# Editing a nanobody against a CENP-V/GFA domain

## The starting design

The starting design is a 118-residue nanobody directed at a CENP-V/GFA domain-containing protein from an unclassified Hydrogenophaga.

Target sequence: MTGRCHCGAVSLSAEINPARVFVCHCADCQVLTGSAFRVVAPVVPGSLQVQGNIKGYARTADSGAVRWQFFCPECGTPLYAGAQGGVGMATVRVGVLAERDQLRPTAQLWRRSAQPWVGSLGDVPACERQELLG

Starting nanobody: QVQLQESGGGLVQAGGSLRLSCAASGSTSSIFTTGWYRQAPGKEREFVAAIIYNGRIYYADSVKGRFTISRDNAKNTVYLQMNSLKPEDTAVYYCAVTLRDNPLESYWGQGTQVTVSS

The predicted pose of the binder on its target:
């Protein structure tokens, strides 16, 4: 599968197991994504290839492990997370993949931290496009 | 929780062999993937080899045919047999695992130095 940041300066490819696609509701994922949850998939070991200048943000987890979030420095698009160097046991943001519509979530993590409205999104009034509502 | 201890690194002449070991302890029944990675000075960490819980094996192209990953389930140990070593194989070698029950996290050993002299 292939992906790119919004501006196109960074691209990647990876093999993805479609049976392992996760929604994570944890508070860090909400902040790092700027959304109610994060959708990620682990890559098959050794399959992640990255092209372009990518930037990492390091955090120390409560376990003491250092976790890196990798993003495009030009447009800010987050692309994957993993260890420093970024290619080993990485998780890719499903939204940057061209094939993203083939990658439906198969499990949810940290449901305890989920925004309560996520399960009732279908009840929110909707438009087909960006129509003005009166 | 899983703890990893690497061993078997050292100094070897080009063309020689080394066998690295990664012993796992703690909640080892949940291990999904065990892999070997390496980092040379001034370079990014790179994938070397991995074995999945179901026995499927992956190698980086640069080591295929020279390195062999294997697993001893009775000892909770994964091995990396490194043959036909080249100076380009000089690096700190890290063992890492992912767990079935915490699939977005990885756990890393502290690394073992491998130095291949010409």
């Amino acid at each position: 599968m292939t992906g790119r940041c919004h501006c196109g300066a960074v691209s990647l490819s990876a093999e993805i197991n479609p049976a392992r696609v996760f929604v994570c509701h944890c508070a860090d994922c909400q902040v790092l994504t700027g959304s109610a949850f994060r959708v990620v998939a682990p890559v098959v070991p050794g399959s992640l290839q990255v092209q372009g200048n990518i930037k990492g943000y390091a955090r120390t987890a409560d376990s003491g492990a250092v976790r890196w979030q990798f993003f495009c420095p030009e447009c800010g698009t987050p692309l994957y997370a993993g260890a420093q160097g970024g290619v080993g046991m990485a998780t890719v943001r499903v939204g940057v993949l061209a094939e993203r519509d083939q990658l439906r979530p198969t499990a949810q993590l940290w449901r305890r931290s989920a925004q309560p409205w996520v399960g009732s999104l279908g009840d929110v009034p909707a438009c087909e496009r960006q129509e003005l509502l009166g | 929780q899983v703890q990893l201890q690497e061993s078997g690194g050292g100094l070897v002449q080009a063309g020689g062999s080394l066998r690295l070991s990664c012993a796992a302890s703690g909640s080892t029944s949940s291990i999904f993937t065990t892999g070997w990675y390496r980092q040379a000075p001034g370079k990014e960490r790179e994938f070397v080899a991995a074995i999945i819980y179901n026995g499927r094996i992956y190698y980086a192209d640069s080591v295929k045919g020279r390195f062999t990953i294997s697993r001893d389930n009775a000892k909770n140990t994964v091995y990396l047999q490194m043959n036909s070593l080249k100076p380009e194989d000089t690096a700190v070698y890290y063992c890492a695992v992912t767990l079935r029950d915490n699939p977005l996290e990885s756990y890393w050993g502290q690394g073992t130095q491998v130095t291949v002299s010409s």

Numbering runs sequentially along each chain and follows no antibody scheme. All structures here are predicted, and each outcome comes from comparing modelled interfaces, with nothing measured experimentally.

The nanobody sits on the target using its three CDR loops and part of its framework. Binder T33, Y37, A96, T98 and S106 gather around M89, in a target loop. Binder F47, A50, I52 and Y58 cover a second target loop at P45, while F32 in CDR1 leans on target R20.

CDR3 extends across the target's strands. Binder P103 and L104 meet a hydrophobic surface formed by F22, C24, V40 and L109, and binder E105 makes a salt bridge with target R67. Each variant is built on and compared with the working design, the best one so far.

## T98D and S106D

With T98D and S106D, both in CDR3, the variant ranks far better. Both positions still touch target M89, and D106 adds a salt bridge to target R67, which the uncharged serine could not make. Binder R100 also gains a backbone hydrogen bond to target R20, and binder P103 reaches target P42.

Acidic side chains plausibly suit a site bordered by arginines, although the credit cannot be divided between the edits. Both enter the working design.

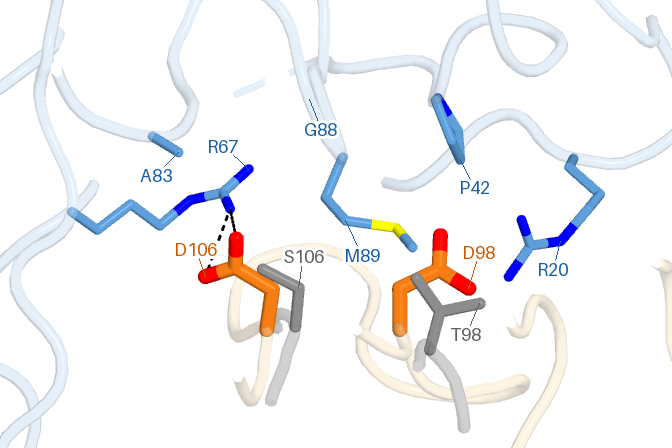
T98D and S106D near target R20, R67 and M89, with old side chains in gray, new ones in orange and target residues in blue. Dashes in these pictures mark polar contacts in a single prediction; a bond that most other predictions lack is treated as absent in the text.

## F32R and D98Y

Combining F32R in CDR1 with D98Y in CDR3 ranks far worse. The prediction no longer settles on a reliable placement, so the new contacts cannot be read. Previously, F32 lay against target R20 and D98 against target M89. Charge repulsion at R20 or crowding by tyrosine could be responsible, but both are conjecture.

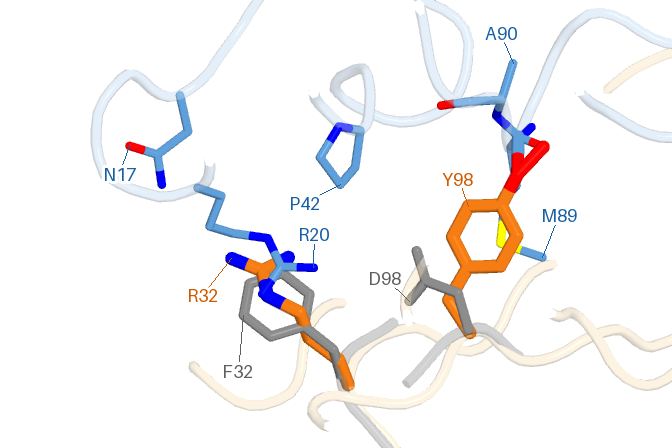
F32R and D98Y with target N17, R20, P42 and M89.

## T33S and R100L

The variant carrying T33S in CDR1 and R100L in CDR3 ranks far worse. Position 33, now a methyl group smaller, trades target M89 for P45. Position 100 loses its backbone hydrogen bond to target R20 and only grazes R20 and F22. Leucine has the same backbone groups as arginine, so the loop has probably shifted.

Salt bridges appear from binder R56 to target E15 and from binder D98 to target R20, without rescuing the variant.

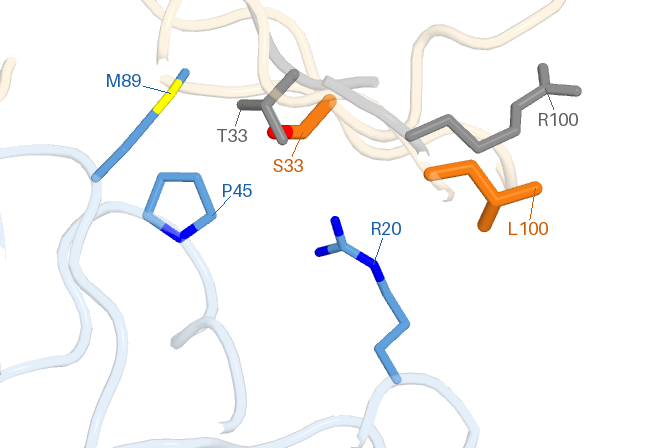
T33S and R100L beside target R20, P45 and M89.

## P103T and D106S

P103T and D106S, both in CDR3, together rank worse. The nanobody adopts a different pose. T103 leaves the proline's site on target F22, P42 and T91, hydrogen-bonds to the backbone of target A19 and touches target T106 and A107. Binder S106 abandons target R67 and M89 and just brushes R20. Because the whole binder moves, these contacts say little about either edit alone.

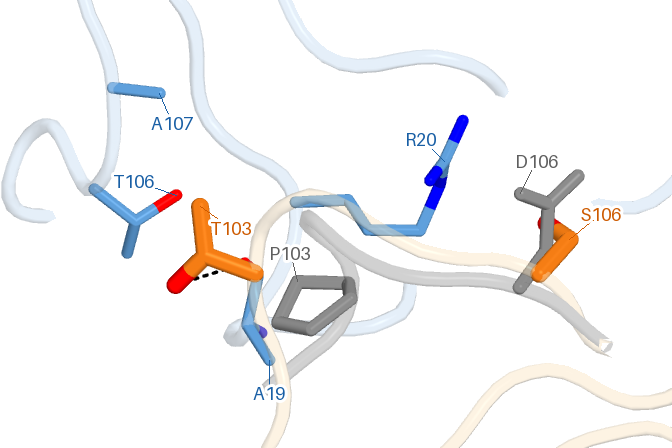
P103T and D106S near target A19, R20, T106 and A107, with the old binder laid onto the new pose.

## R100Q and P103F

Pairing R100Q with P103F in CDR3 gives a far worse ranking. Q100 loses the backbone bond to target R20 and finds no lasting contact. F103 keeps target T91 but exchanges F22 and P42 for L109. It also makes a backbone hydrogen bond to target R67, while binder L104 loses its own bond there and its contact with target C24. The loop seems to rearrange, perhaps because it lacks proline's constraint on the backbone.

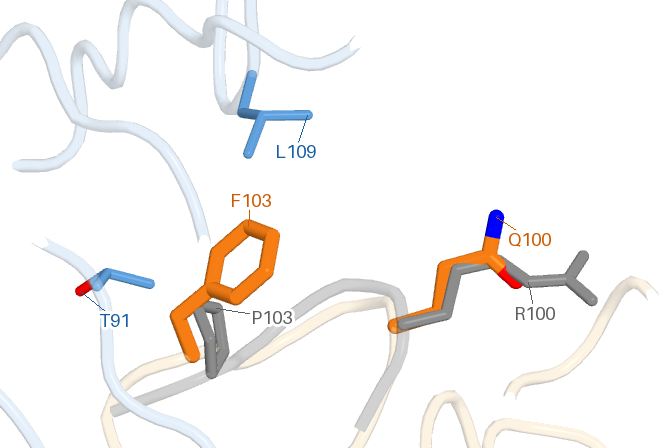
R100Q and P103F with target T91 and L109, the old binder laid onto the new pose.

## Y58M

Y58M in CDR2 ranks about the same. Methionine covers target V44 and P45 as tyrosine did, suggesting that this nonpolar patch does not require an aromatic ring. Elsewhere, binder R56 gains a salt bridge to target E15, while binder A96 slips off target M89. The working design keeps Y58.

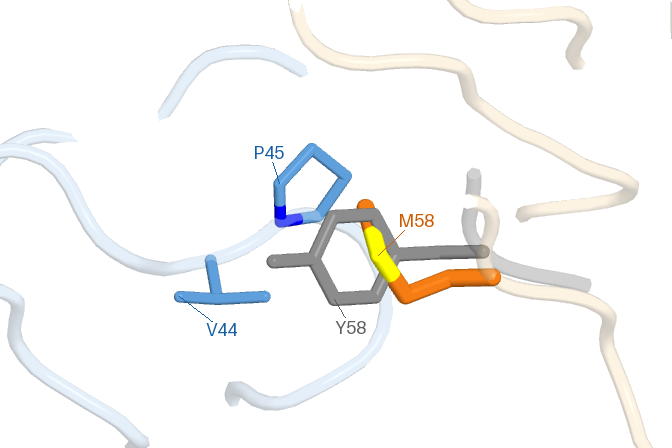
Y58M against target V44 and P45.

## R100K and D106N

Making R100K and D106N in CDR3 leaves the ranking essentially level. K100 preserves the positive charge and the backbone bond to target R20. N106, similar in shape to aspartate but neutral, stays on target M89 and gives up the salt bridge to R67. That bridge therefore looks dispensable, at least alongside K100, which cautions against crediting it with the earlier gain. Neither edit is kept.

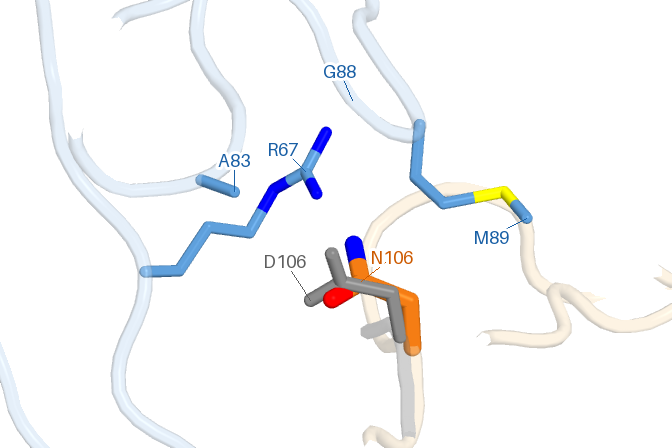
D106N beside target R67, A83, G88 and M89.

## L104I

On its own, L104I in CDR3 ranks worse. Isoleucine retains leucine's contacts with target C24 and L109 and the backbone hydrogen bond to R67. Binder A96 loses target M89, but that also happened harmlessly with Y58M, so the contacts do not explain the drop. Branching closer to the backbone may fit this loop less comfortably.

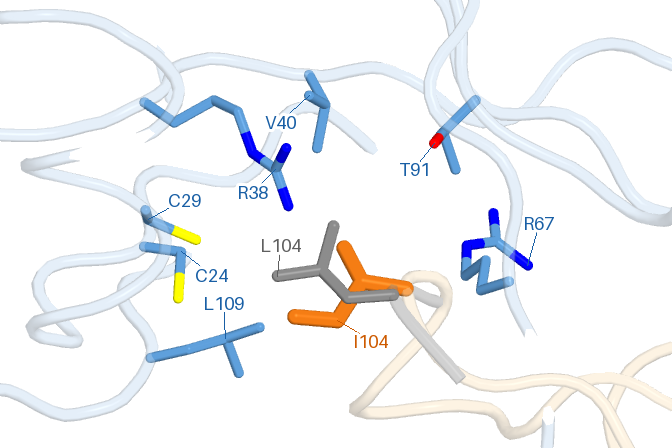
L104I among target C24, R38, V40, R67 and L109.

## A50V and V97D

A50V in CDR2 plus V97D in CDR3 ranks far worse. No dependable pose emerges. A50 had rested on target P45, where valine may be too bulky. V97 had scarcely any contact with target M89, but this position usually points into a nanobody's core, where a charge would be costly. Either edit could be the cause.

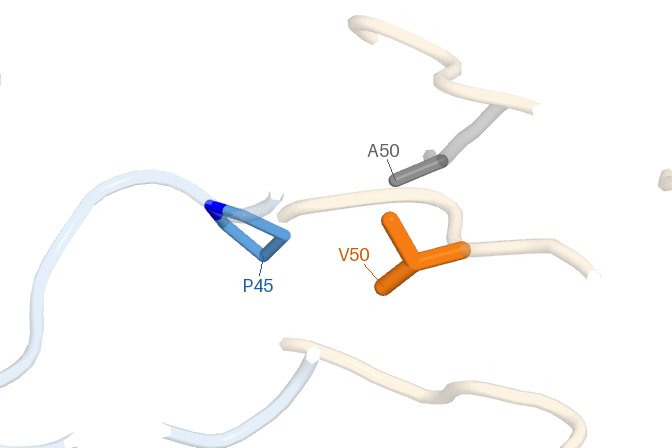
A50V next to target P45.

## L104Q

Changing the CDR3 leucine to glutamine, L104Q, ranks better. The backbone bond to target R67 remains, while the side chain exchanges C24 and L109 for contact with V40 and a hydrogen bond to R38, all on the target's strands.

Glutamine's methylene groups can lie against valine while its amide accepts a hydrogen bond from arginine. That likely suits this partly polar site better than leucine or isoleucine does. Q104 joins the working design.

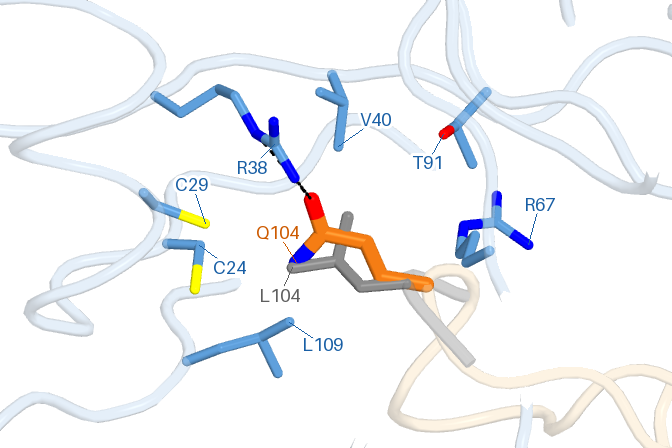
L104Q with target C24, R38, V40, R67 and L109.

## P103Y

The single CDR3 edit P103Y ranks far worse. Tyrosine keeps target F22 and T91, loses P42 and spreads onto V40 and L109. Meanwhile, the hydrogen bonds from binder R100 to target R20 and from binder Q104 to target R38 disappear. This isolated edit suggests that proline holds its neighbours in position, and that covering more hydrophobic surface cannot make up for disturbing them.

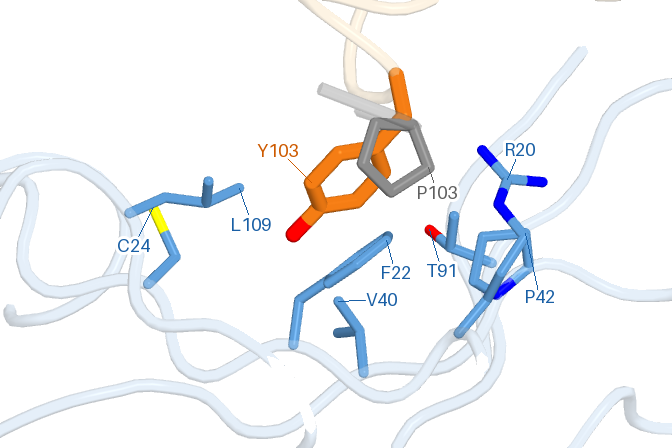
P103Y among target F22, V40, P42, T91 and L109.

## R100Q and D106L

With R100Q and D106L in CDR3, the ranking is far worse. Q100 again lacks the backbone bond to target R20. L106 stays on target M89 but cannot pair with R67. Binder Y37 swaps its side-chain packing around target G88 and M89 for a hydrogen bond to the M89 backbone. Since asparagine was tolerated at 106, the lost negative charge alone seems an insufficient explanation.

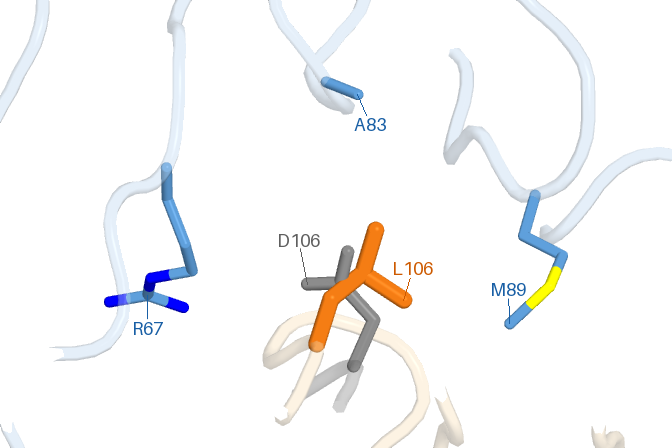
D106L near target R67, A83 and M89.

## F32M

F32M in CDR1 ranks far worse. Methionine still touches target R20, but a flexible chain replaces a flat ring that can stack against arginine, which may account for the loss. Farther off, binder D106 parts from target M89 and binder W108 from target G88, hinting at a small shift across the interface.

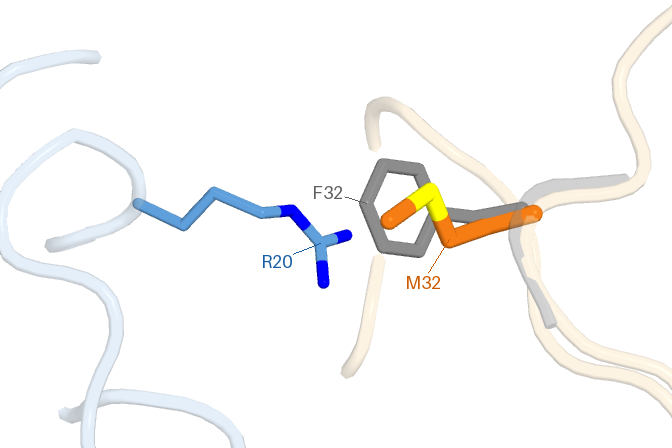
F32M against target R20.

## V97A and P103A

Two CDR3 edits to alanine, V97A and P103A, rank far worse. Position 97 remains at the fringe of target M89. A103 keeps target F22 and P42 but loses T91, and binder R100 loses its backbone bond to target R20. A salt bridge from binder D98 to R20 does not compensate. A looser loop is a plausible cause, from removing the proline ring, shrinking the valine, or both.

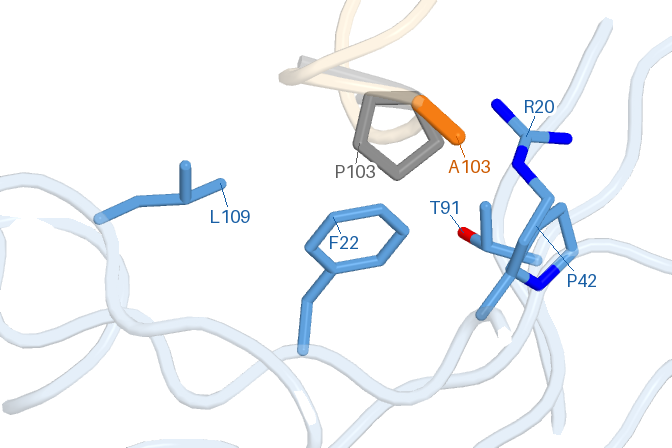
P103A with target R20, F22, P42, T91 and L109.

## F32Y and D101Q

Together, F32Y in CDR1 and D101Q in CDR3 rank better. Y32 keeps an aromatic ring on target R20 and adds a hydroxyl. Q101 removes a charge near target F22 and L109, though like aspartate it hardly touches them. Binder N102 gains contact with target L109, and binder L99 loses a backbone bond to target R20.

These modest changes do not clearly explain the gain or show which edit provides it. The working design takes both.

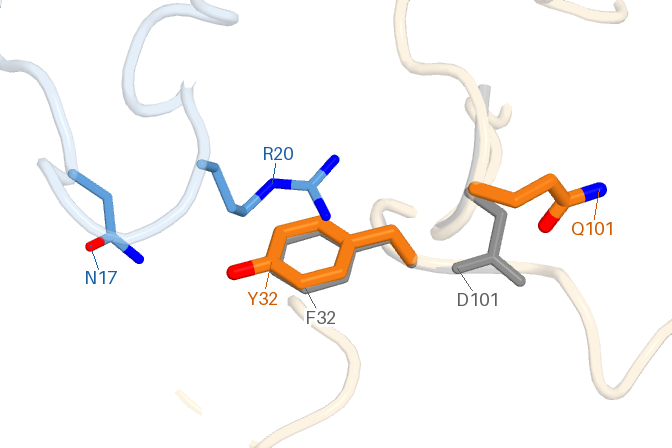
F32Y and D101Q with target N17 and R20.

## Q104L and D106M

The CDR3 combination Q104L and D106M ranks far worse. L104 returns to target C24 and L109, surrendering the hydrogen bond to R38. M106 touches target G82 and M89 but has no salt bridge to R67. Both edits put purely nonpolar side chains near arginines. The earlier comparison at 104 suggests that leucine explains some of the loss, while methionine's share is unknown.

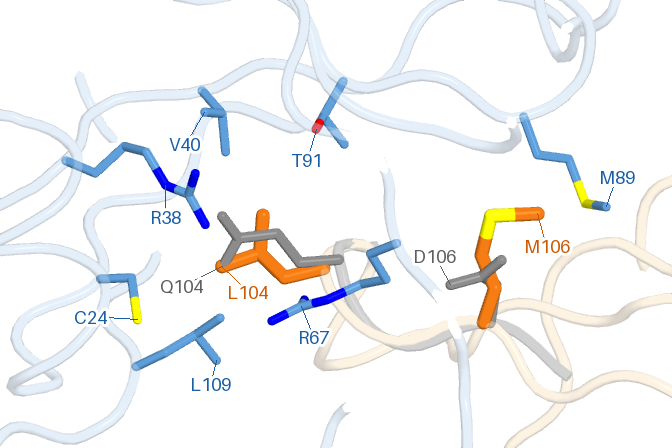
Q104L and D106M among target C24, R38, R67, M89 and L109.

## G35S

G35S in CDR1 ranks worse. Serine, like glycine, makes only marginal contact with target M89, but binder T33 and A96 both lose hold of that residue. New hydrogen bonds from binder Y37 to the target M89 backbone and from the binder L99 backbone to target R20 do not offset this. Even a small side chain here may disturb the cradle around M89, so glycine stays.

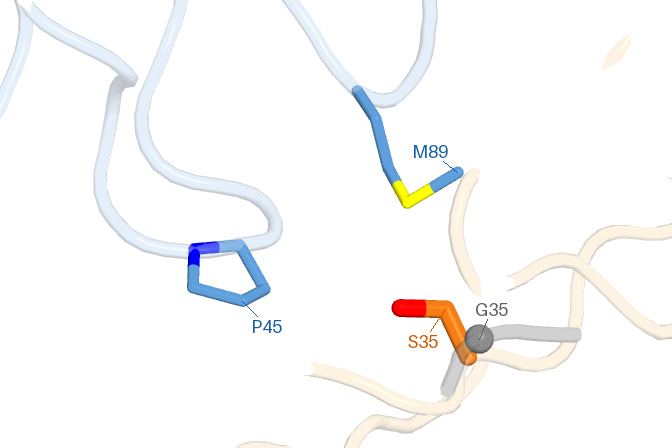
G35S near target P45 and M89.

## The final design

The best design overall carries F32Y, T98D, D101Q, L104Q and S106D. It ranks far better than the start, and its interface is predicted with confidence.

Final nanobody: QVQLQESGGGLVQAGGSLRLSCAASGSTSSIYTTGWYRQAPGKEREFVAAIIYNGRIYYADSVKGRFTISRDNAKNTVYLQMNSLKPEDTAVYYCAVDLRQNPQEDYWGQGTQVTVSS

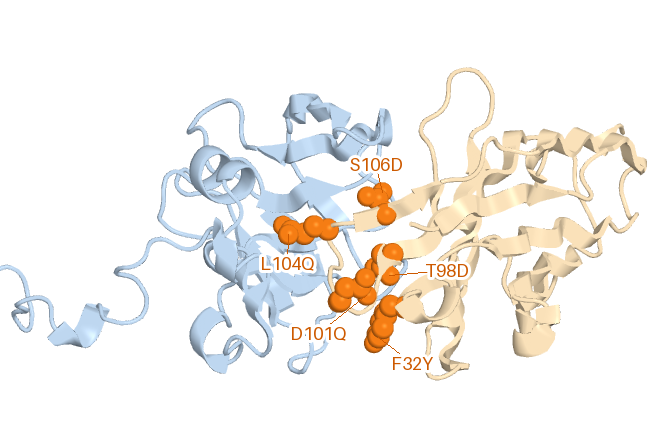
The final complex, with the target in pale blue, the binder in pale orange and side chains that differ from the start as orange spheres.

## What this target wants from a binder

The predictions favor a close-fitting cradle for target M89, formed by binder T33, Y37, A96, D98 and D106, with glycine left at 35. Binder F47, A50, I52 and Y58 provide nonpolar cover for the target's P45 loop, and methionine also serves at 58.

At target R20, the preference is for an aromatic ring at binder position 32 and a backbone hydrogen bond from position 100, which arginine and lysine both preserve. Every variant with glutamine or leucine at 100 ranks far worse, although each includes another edit.

Along the target's strands, the models favor proline at binder 103 against F22, P42 and T91, followed by glutamine at 104 reaching R38. Binder 106, near target R67, appears to suit aspartate or asparagine.

The changes to avoid on this evidence are replacing P103, putting methionine at 32 and using leucine or isoleucine at 104. Hydrophobic residues at 106 and replacements for V97 are also suspect, though tested only in pairs. Across these predictions, a new contact seldom pays off when it comes with a disturbed CDR3 or a looser fit around target M89.